# Antibody replacements against a bacterial glutaredoxin

Target, a bacterial glutaredoxin: MKDNYIYCSDTCPFCQRAYQLLEKRGVSFKKRHVKTQNDWDEVAEKTNRNTVPQIFINGTHIGGFDDLVAADQSGKLSKILNG

Starting antibody Fv, with heavy (HC) and light (LC) chains each numbered sequentially: VH: EVQLVQSGAEVKKPGASVKVSCKASGYTITSYPIYWVRQAPGQGLEWIGEIIEVIDVINFNEKFKSRATLTVDTSTSTAYLELSSLRSEDTAVYYCAREGRDDYWGQGTLVTVSS VL: DIQMTQSPSSLSASVGDRVTITCKASQNIDIWLAWFQQKPGKAPKGLIRSDYGLQSGVPSRFSGSGSGTDFTLTISSLQPEDFATYYCQQYSSNTITFGQGTKVEIK

Predicted structure:
């Protein structure tokens, strides 16, 4: 069973929006707070990006909040969740 | 291409309401937040509020919260700002904008409030 | 309530000059700052969002720096089309606040 998690920070407005969308869809997830340079290095290594949020659903890298919205509205999020 | 096309100029009397439309094309309107900004003649930009349709969130500048209403009609891909109890100091150009990796702005709607 | 203060309010510069505009926040906004350009009679145009970098079609002569409360927009070599008013915008909370603007004029 693959985990759902978000690389995030407490000061990130788009992280809050990502939490709200996943909660609205009934999706549980873990927060992986990005605080240190080692945390940012991990984000870059896994995603080739240097921003938060970075959202993973069932092992699939969705991207940031705008990518989560696109996946939700196209039906891709539902497929990934149910697959 | 992404476009935001706003309704035409309005002239209103004090105490009236105005409803400005913002029609989105080139993307699905619910995919990005829409925010509203106004600019009085010769002045800077003033944020009114933001609607984040996908999560049912509306955030307001407290100055406008009691008089402003933000909506999105997904069937027509159109966002609306309604501002009630108009005063002369509400005379401004009103803009809609899409918040995202790239910001897109409507062309602006001049609302003139005069006796 | 987060206030954004730009400096200077206006400046005069020549084509080719390096132009620096600063924006100060009344409280820590981390990195969540954007820059916009506006020409007379036109809607604002997005230049930079700190979490995404340069927006599409924005020339590389525009750059932004800073975090916390102090932010800078730099135009490395001013061009004729860069004479405009520039605004910073904070988006670190559920509210959005603009600076008062900086007008860049031809010398």
């Amino acid at each position: 069973m693959k985990d759902n998690y978000i690389y995030c920070s407490d000061t990130c407005p788009f992280c809050q929006r990502a939490y709200q969308l996943l909660e609205k869809r009934g999706v549980s997830f873990k927060k992986r707070h990005v605080k240190t340079q080692n945390d940012w290095d991990e984000v870059a290594e896994k995603t080739n990006r240097n921003t938060v949020p970075q959202i993973f659903i069932n092992g699939t890298h969705i991207g940031g909040f705008d990518d989560l919205v696109a996946a939700d509205q196209s039906g891709k999020l539902s497929k990934i969740l149910n697959g | 291409e992404v476009q935001l096309v706003q309704s035409g100029a309005e002239v209103k009397k004090p105490g009236a309401s105005v409803k400005v439309s913002c029609k989105a094309s080139g993307y699905t309107i619910t995919s990005y937040p829409i925010y509203w900004v106004r600019q009085a003649p010769g002045q800077g930009l003033e944020w009114i509020g933001e609607i984040i349709e996908v999560i049912d969130v509306i955030n307001f500048n407290e100055k406008f919260k009691s008089r402003a209403t933000l909506t999105v009609d997904t069937s027509t891909s159109t966002a609306y700002l309604e501002l009630s109890s108009l005063r002369s100091e509400d005379t401004a150009v009103y803009y809609c904008a899409r918040e995202g990796r790239d910001d897109y702005w409507g062309q602006g709607t001049l609302v003139t409030v005069s006796s | 309530d987060i206030q954004m203060t730009q400096s200077p309010s206006s400046l005069s510069a020549s084509v080719g000059d390096r132009v620096t505009i600063t924006c100060k926040a009344s409280q820590n906004i981390d990195i969540w700052l954007a820059w916009f350009q506006q020409k007379p009679g036109k809607a604002p145009k997005g230049l930079i969002r700190s979490d995404y970098g340069l927006q599409s079609g924005v020339p590389s002569r525009f750059s932004g720096s800073g975090s916390g409360t102090d932010f800078t927009l730099t135009i490395s070599s001013l061009q004729p089309e860069d004479f405009a008013t520039y605004y910073c915008q904070q988006y670190s909370s559920n509210t959005i606040t603009f600076g008062q603007g900086t007008k860049v004029e031809i010398k």

All structures and binding effects described here were computed, not measured.

## HC Asp56Asn

Computed binding fell sharply with HC Asp56Asn. The CDR-H2 aspartate had formed a salt bridge with target Lys24, and the variant had no reliable pose. Asparagine is similar in size but neutral, which suggested that the charge mattered.

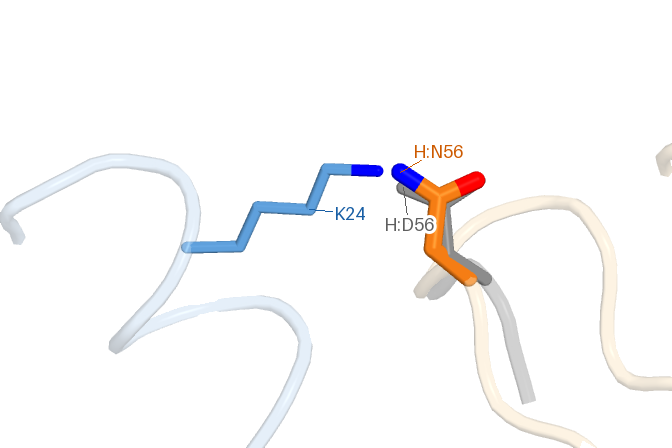
HC Asp56Asn is shown near target Lys24, with the old side chain gray, the new one orange and target residues blue. Dashes in these pictures mark polar contacts in a single prediction; the discussion ignores those that don't recur across predictions.

## HC Pro33Ile

HC Pro33Ile, in CDR-H1, made a poorer predicted binder. Proline had only grazed target Arg17, yet with isoleucine the complex could not be modelled confidently. A bulkier, branched side chain may have fitted badly here.

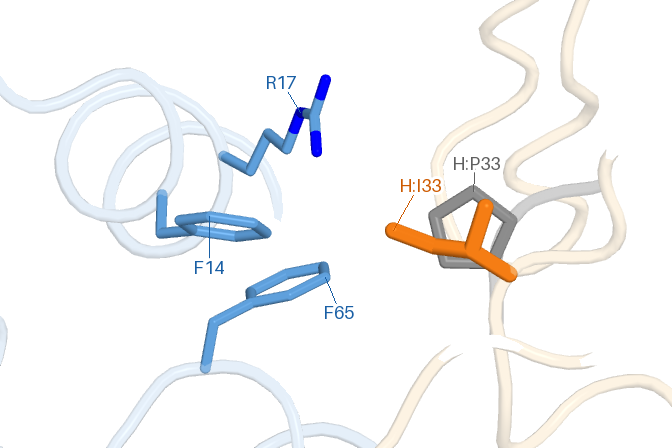
HC Pro33Ile is shown with target Phe14, Arg17 and Phe65.

## HC Ile52Pro and Asp56Ile

Together, HC Ile52Pro and Asp56Ile greatly weakened the modelled interaction. These CDR-H2 residues had packed against target Arg17 and paired with target Lys24, respectively. No dependable pose remained. Isoleucine cannot form a salt bridge, and proline may also have distorted the loop.

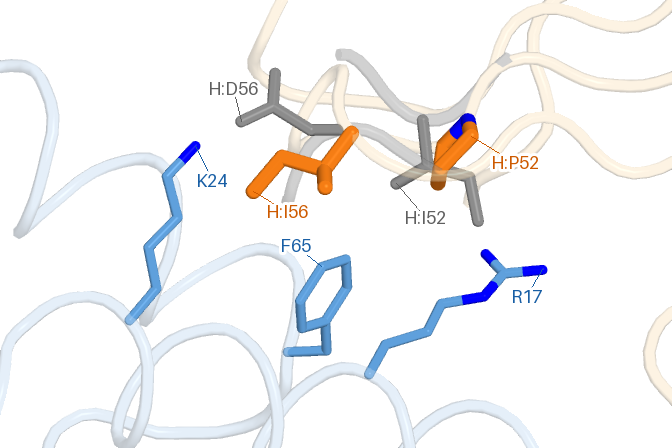
HC Ile52Pro and Asp56Ile are overlaid on the baseline pose with target Arg17, Lys24 and Phe65.

## HC Ile52Ala, HC Asp56Glu and LC Ser93Pro

The variant with HC Ile52Ala, HC Asp56Glu and LC Ser93Pro was far inferior by the score, and its pose was uncertain. Alanine offered less surface to target Arg17, glutamate lengthened the acid that had met target Lys24, and proline replaced a CDR-L3 serine skimming target Pro13. Keeping the negative charge was insufficient in this combination.

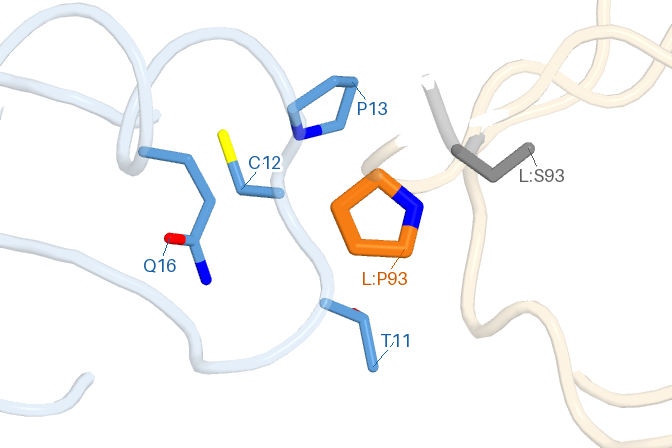
LC Ser93Pro is shown with target Thr11, Cys12, Pro13 and Gln16.

## LC Asp30Trp

With LC Asp30Trp in CDR-L1, computed binding went down. A hydrogen bond to target Thr11 gave way to packing on that residue. LC Trp32 gained a hydrogen bond to Thr11 but lost its packing on target Phe14, which LC Tyr52 now contacted. HC Thr30 also lost its backbone hydrogen bond to target Gln73. The large ring apparently disturbed more than it added.

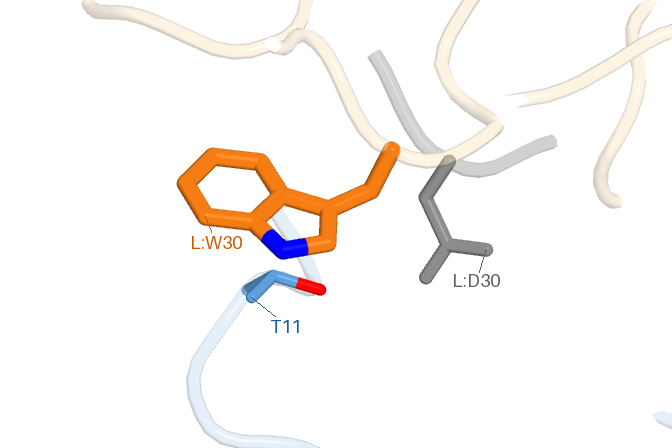
LC Asp30Trp is shown beside target Thr11.

## HC Glu99Gly and LC Ser92Phe

Combining HC Glu99Gly with LC Ser92Phe weakened the modelled interaction. The CDR-H3 glutamate had packed on target Phe14 and formed a salt bridge with target Arg17, and glycine did neither. In CDR-L3, phenylalanine packed on target Thr11, which serine had only brushed. Target Asp66 switched salt-bridge partners from HC Arg101 to LC Arg49, and target Gln73 lost hydrogen bonds to CDR-H1. The new contacts probably could not offset these losses.

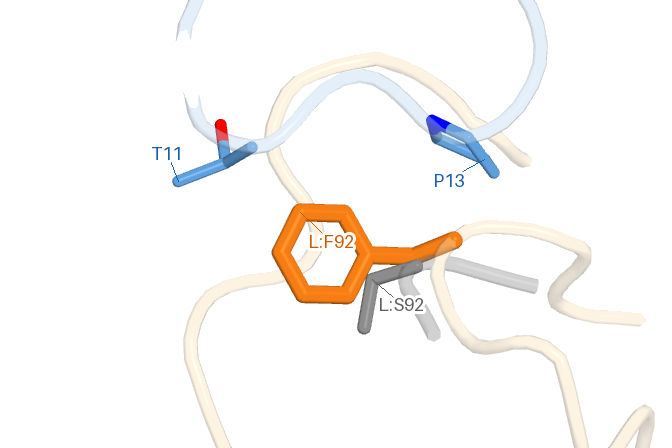
LC Ser92Phe is shown with target Thr11 and Pro13.

## HC Ser31Gly and Ile52Glu

HC Ser31Gly with Ile52Glu gave a much poorer predicted binder that lacked a credible pose. Glycine removed the CDR-H1 hydroxyl that had hydrogen-bonded to target Gln73. Glutamate might seem a natural partner for target Arg17, but it replaced hydrophobic packing and added an acid near HC Glu50, already paired with that arginine. Either replacement could have been responsible.

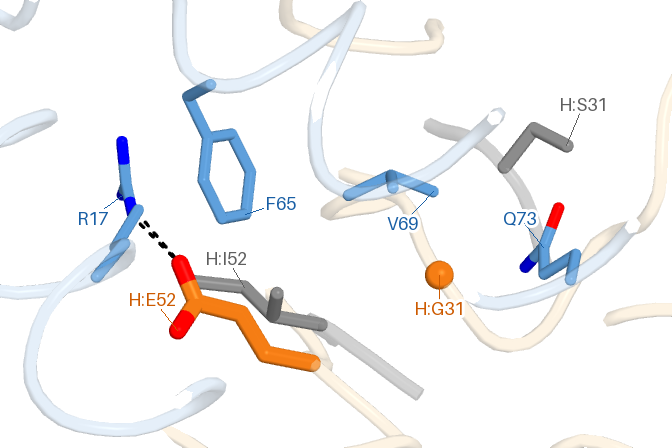
HC Ser31Gly and Ile52Glu are shown with target Arg17, Phe65, Val69 and Gln73.

## LC Ile96Lys

Computed binding went up with LC Ile96Lys, and this variant became the baseline. The CDR-L3 isoleucine had made no consistent target contact, while lysine lay near target Arg17. Like charges ordinarily repel, so the contacts did not explain the gain.

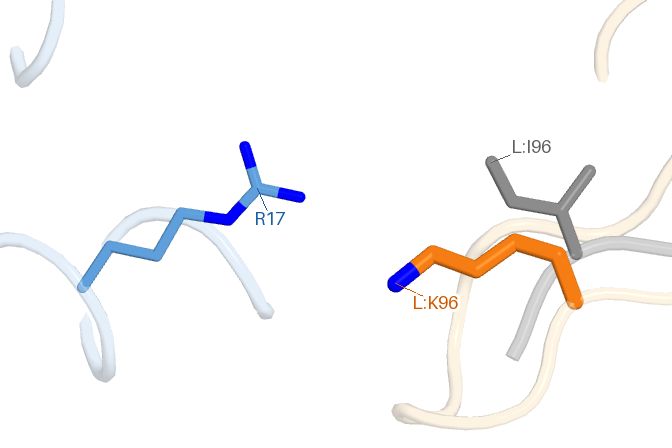
LC Ile96Lys is shown near target Arg17.

## HC Ser31Gly, LC Trp32Arg and LC Asp51Asn

Against the new baseline, HC Ser31Gly, LC Trp32Arg and LC Asp51Asn lowered computed binding steeply and left the pose unresolved. The serine and the CDR-L2 aspartate had made only marginal contacts. The CDR-L1 tryptophan, however, had covered target Cys12, Pro13 and Phe14 and hydrogen-bonded to the backbone of target Thr11. Exchanging that broad ring for a flexible cation was the likeliest cause, though it was not tested alone.

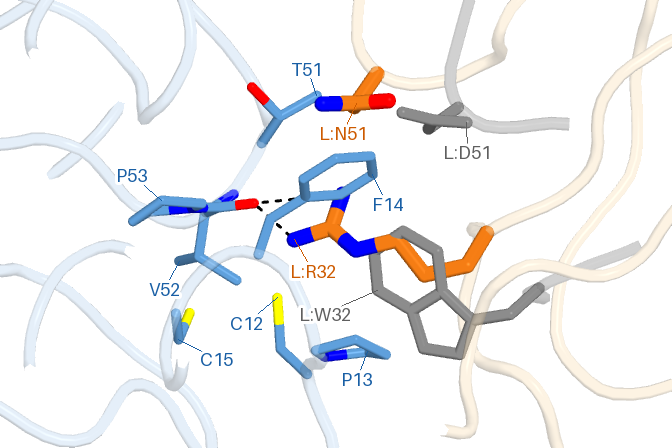
LC Trp32Arg and Asp51Asn are shown with target residues including Cys12, Pro13, Phe14 and Thr51.

## HC Ile55Trp

The modelled interaction became much weaker with HC Ile55Trp. In CDR-H2, isoleucine had packed on the target's helical Arg17, Gln20 and Leu21. Tryptophan kept Arg17 and Leu21 and reached target Phe65 and Val69, but the pose shifted. Despite new contacts with target Gln20 and Gln73, hydrogen bonds were lost from HC Thr30 to Gln73, HC Val54 to target Lys24, and LC Asp30 to target Thr11. The ring seemed too large for the original arrangement.

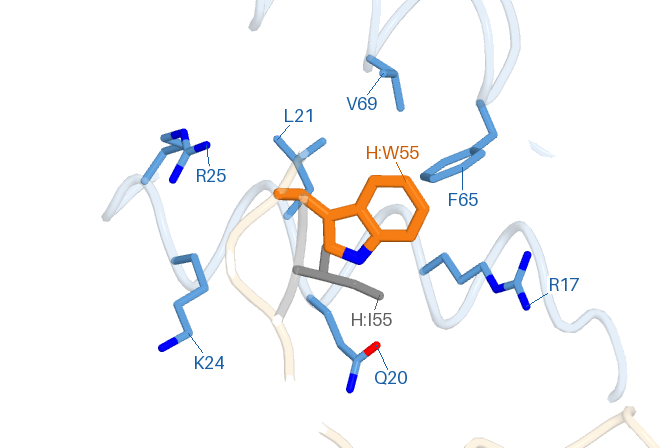
HC Ile55Trp is shown with target residues including Arg17, Gln20, Leu21, Phe65 and Val69.

## HC Tyr32Lys, HC Glu53Leu and LC Ser92Val

HC Tyr32Lys, HC Glu53Leu and LC Ser92Val produced a better predicted binder, and all three were carried forward. In CDR-H1, lysine formed a salt bridge with target Asp66, where tyrosine had made no lasting contact. Leucine in CDR-H2 grazed target Lys24 as glutamate had, and valine lightly touched target Thr11 as well as Pro13. LC Trp32 gained packing on Thr11, while HC Ile52 lost its packing on target Arg17. The new charge pair was a plausible contributor, but its effect was not isolated.

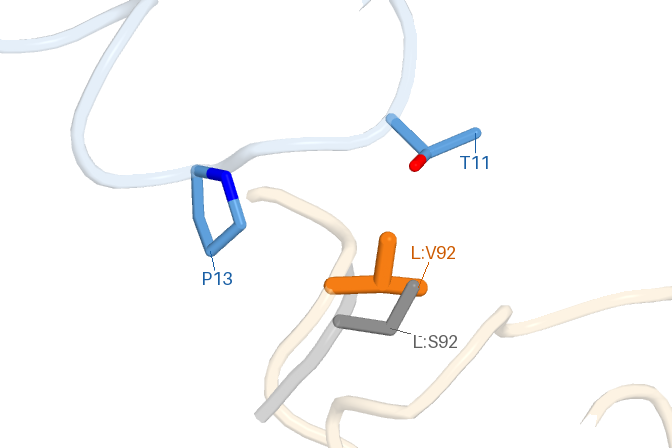
LC Ser92Val is shown with target Thr11 and Pro13.

## HC Val54Ile and Ile55Asp

Computed binding dropped heavily with HC Val54Ile and Ile55Asp, and no trustworthy pose emerged. Valine had rested on target Val69, and isoleucine on target Arg17, Gln20 and Leu21. The first replacement was conservative, whereas the second put a short, charged group against a partly hydrophobic surface and was probably the more disruptive.

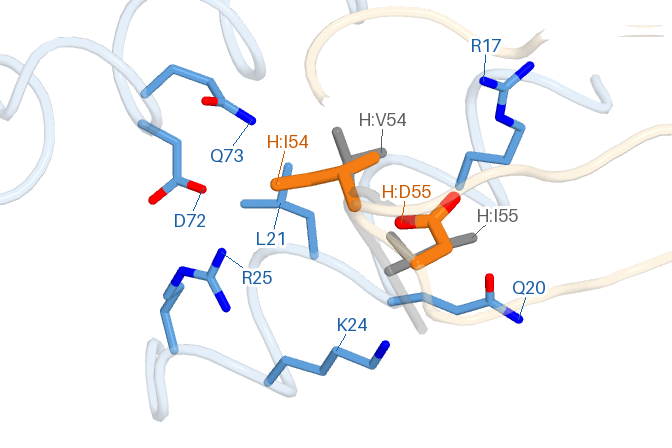
HC Val54Ile and Ile55Asp are shown with target residues including Arg17, Gln20, Leu21 and Lys24.

## LC Tyr52Asp and Tyr91Val

The LC Tyr52Asp and Tyr91Val variant was inferior by the score. The CDR-L2 tyrosine had hydrogen-bonded to target Asp66, while aspartate, bearing the same charge as that partner, held no contact. The CDR-L3 tyrosine had packed on target Phe14, while valine merely brushed target Pro13. Either loss could have contributed.

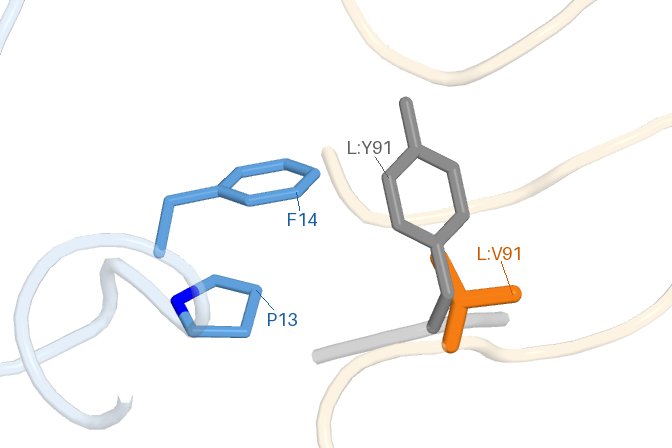
LC Tyr91Val is shown with target Pro13 and Phe14.

## HC Ser31Glu, LC Tyr91Asn and LC Lys96Leu

A far weaker modelled interaction followed HC Ser31Glu, LC Tyr91Asn and LC Lys96Leu. Glutamate lost serine's slight contacts with target Val69 and Gln73, asparagine gave up the packing on target Phe14, and leucine had no steady target contact. HC Ile52 regained target Arg17, but HC Thr30 lost its backbone bond to Gln73. Removing both the aromatic ring and the previously favorable lysine may have compounded the cost.

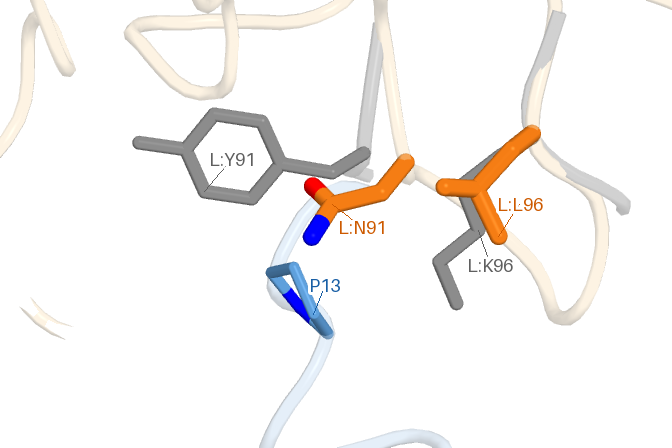
LC Tyr91Asn and Lys96Leu are shown near target Pro13, with the baseline binder overlaid on the new pose.

## LC Asp51Glu

LC Asp51Glu left computed binding essentially unchanged and was not kept. The longer CDR-L2 side chain packed on target Phe14, which aspartate had only skimmed, but this extra contact brought no evident benefit.

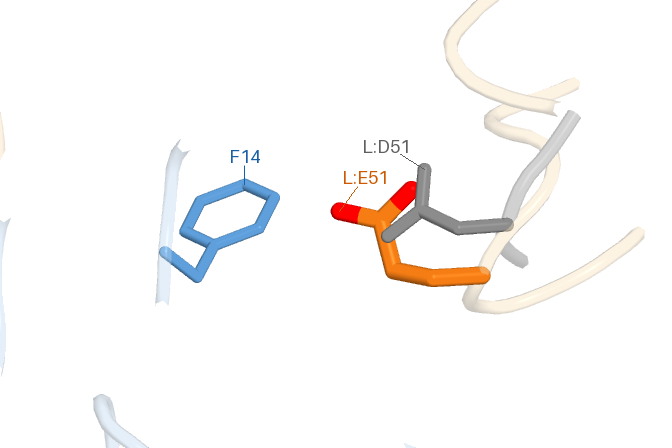
LC Asp51Glu is shown beside target Phe14.

## HC Pro33Ala and Val57Thr

With HC Pro33Ala and Val57Thr, the modelled interaction grew stronger, and both entered the baseline. Like their predecessors, alanine in CDR-H1 only grazed target Arg17, and threonine in CDR-H2 only grazed target Gln20. The gains lay elsewhere: HC Ile52 packed on Arg17 again, and HC Glu99 on target Phe14. A small residue at HC 33 may have let its neighbors settle, consistent with the earlier result for isoleucine, although threonine could also have helped.

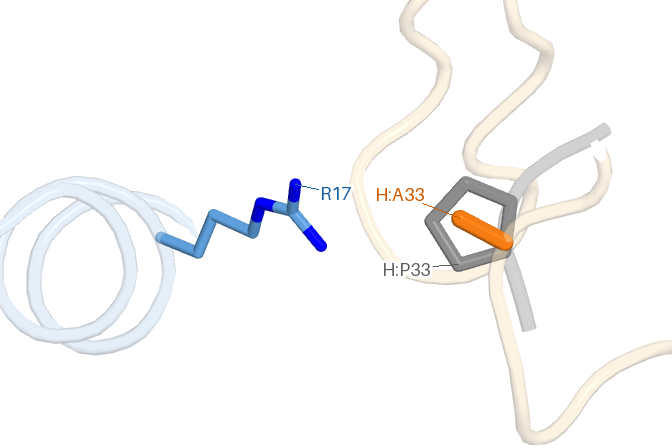
HC Pro33Ala is shown near target Arg17.

## LC Asp51Gly

LC Asp51Gly was about equal to the baseline by the score and was not adopted. Glycine lost a faint contact with target Phe14 and kept one with target Thr51. LC Tyr52 gained packing on both, and HC Lys32 on target Asp66. Since lengthening and removing it were both neutral, this side chain appeared dispensable.

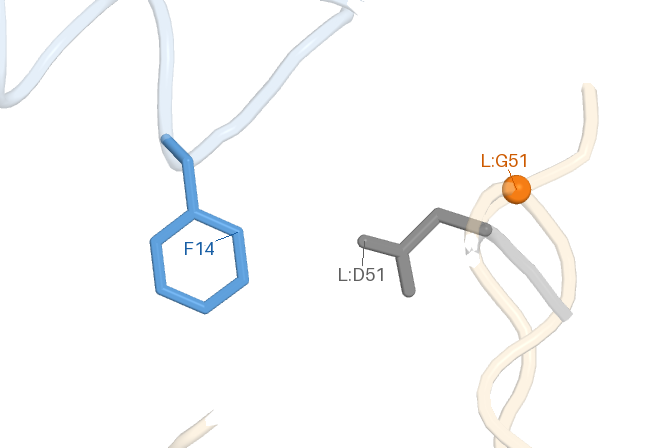
LC Asp51Gly is shown near target Phe14.

## HC Ile55Thr and LC Trp32Glu

HC Ile55Thr with LC Trp32Glu made a far poorer predicted binder, with no convincing pose. Isoleucine had packed on target Arg17, Gln20 and Leu21, while tryptophan had spanned target Thr11 through Phe14 and hydrogen-bonded to Thr11. Smaller, more polar side chains probably undermined both patches, in unknown proportions.

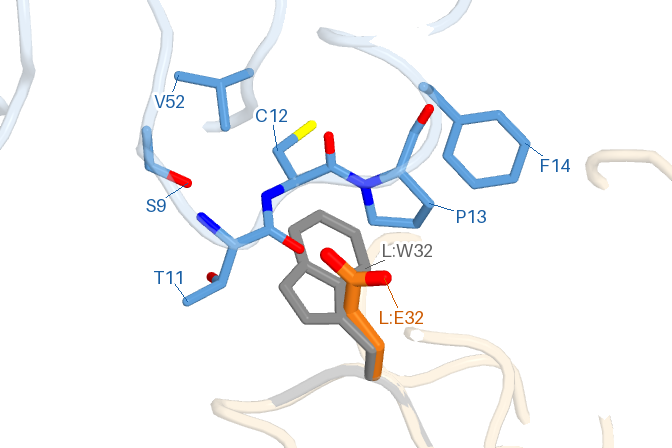
LC Trp32Glu is overlaid on the baseline pose with target residues including Thr11, Cys12, Pro13 and Phe14.

## The final design

The best design carried HC Tyr32Lys, Pro33Ala, Glu53Leu and Val57Thr with LC Ser92Val and Ile96Lys. It was a far better predicted binder than the start, and its interface was modelled with confidence.

Final sequence: VH: EVQLVQSGAEVKKPGASVKVSCKASGYTITSKAIYWVRQAPGQGLEWIGEIILVIDTINFNEKFKSRATLTVDTSTSTAYLELSSLRSEDTAVYYCAREGRDDYWGQGTLVTVSS VL: DIQMTQSPSSLSASVGDRVTITCKASQNIDIWLAWFQQKPGKAPKGLIRSDYGLQSGVPSRFSGSGSGTDFTLTISSLQPEDFATYYCQQYVSNTKTFGQGTKVEIK

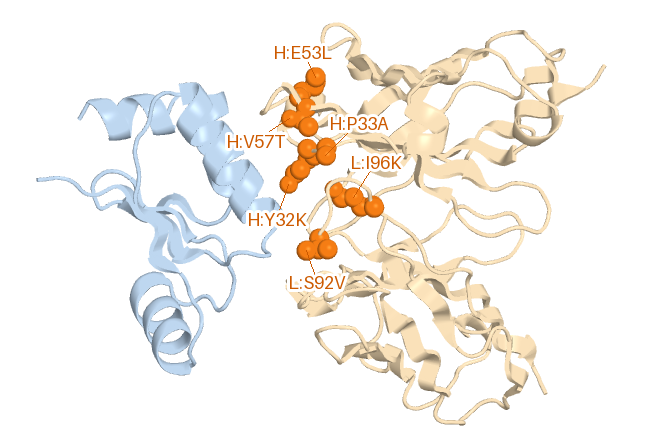
The final complex is shown with the target pale blue, the binder pale orange and the replaced side chains as orange spheres.

## What the predictions favored against this target

The predictions favored aromatic cover for target Thr11 through Phe14, supplied by LC Trp32 and Tyr91, with LC Asp30 hydrogen-bonding to Thr11. On the helical surface of target Arg17, Gln20, Leu21 and Val69, they favored medium-sized aliphatic side chains: HC Ile52, Val54 and Ile55.

Polar pairs completed the modelled interface. HC Asp56 met target Lys24, HC Glu99 met target Arg17, HC Lys32 met target Asp66, and HC Thr30 hydrogen-bonded to target Gln73. Lysine at LC 96 was favored for no evident reason, a small HC 33 fitted well, and LC 51 was tolerant.

The clearest things to avoid, each tested alone, were neutralizing HC Asp56 and adding bulk at HC 33, HC 55 or LC 30. Combined replacements also argued against giving up the two light-chain aromatic rings or making HC 52 or 55 polar. Added contact did not by itself raise computed binding.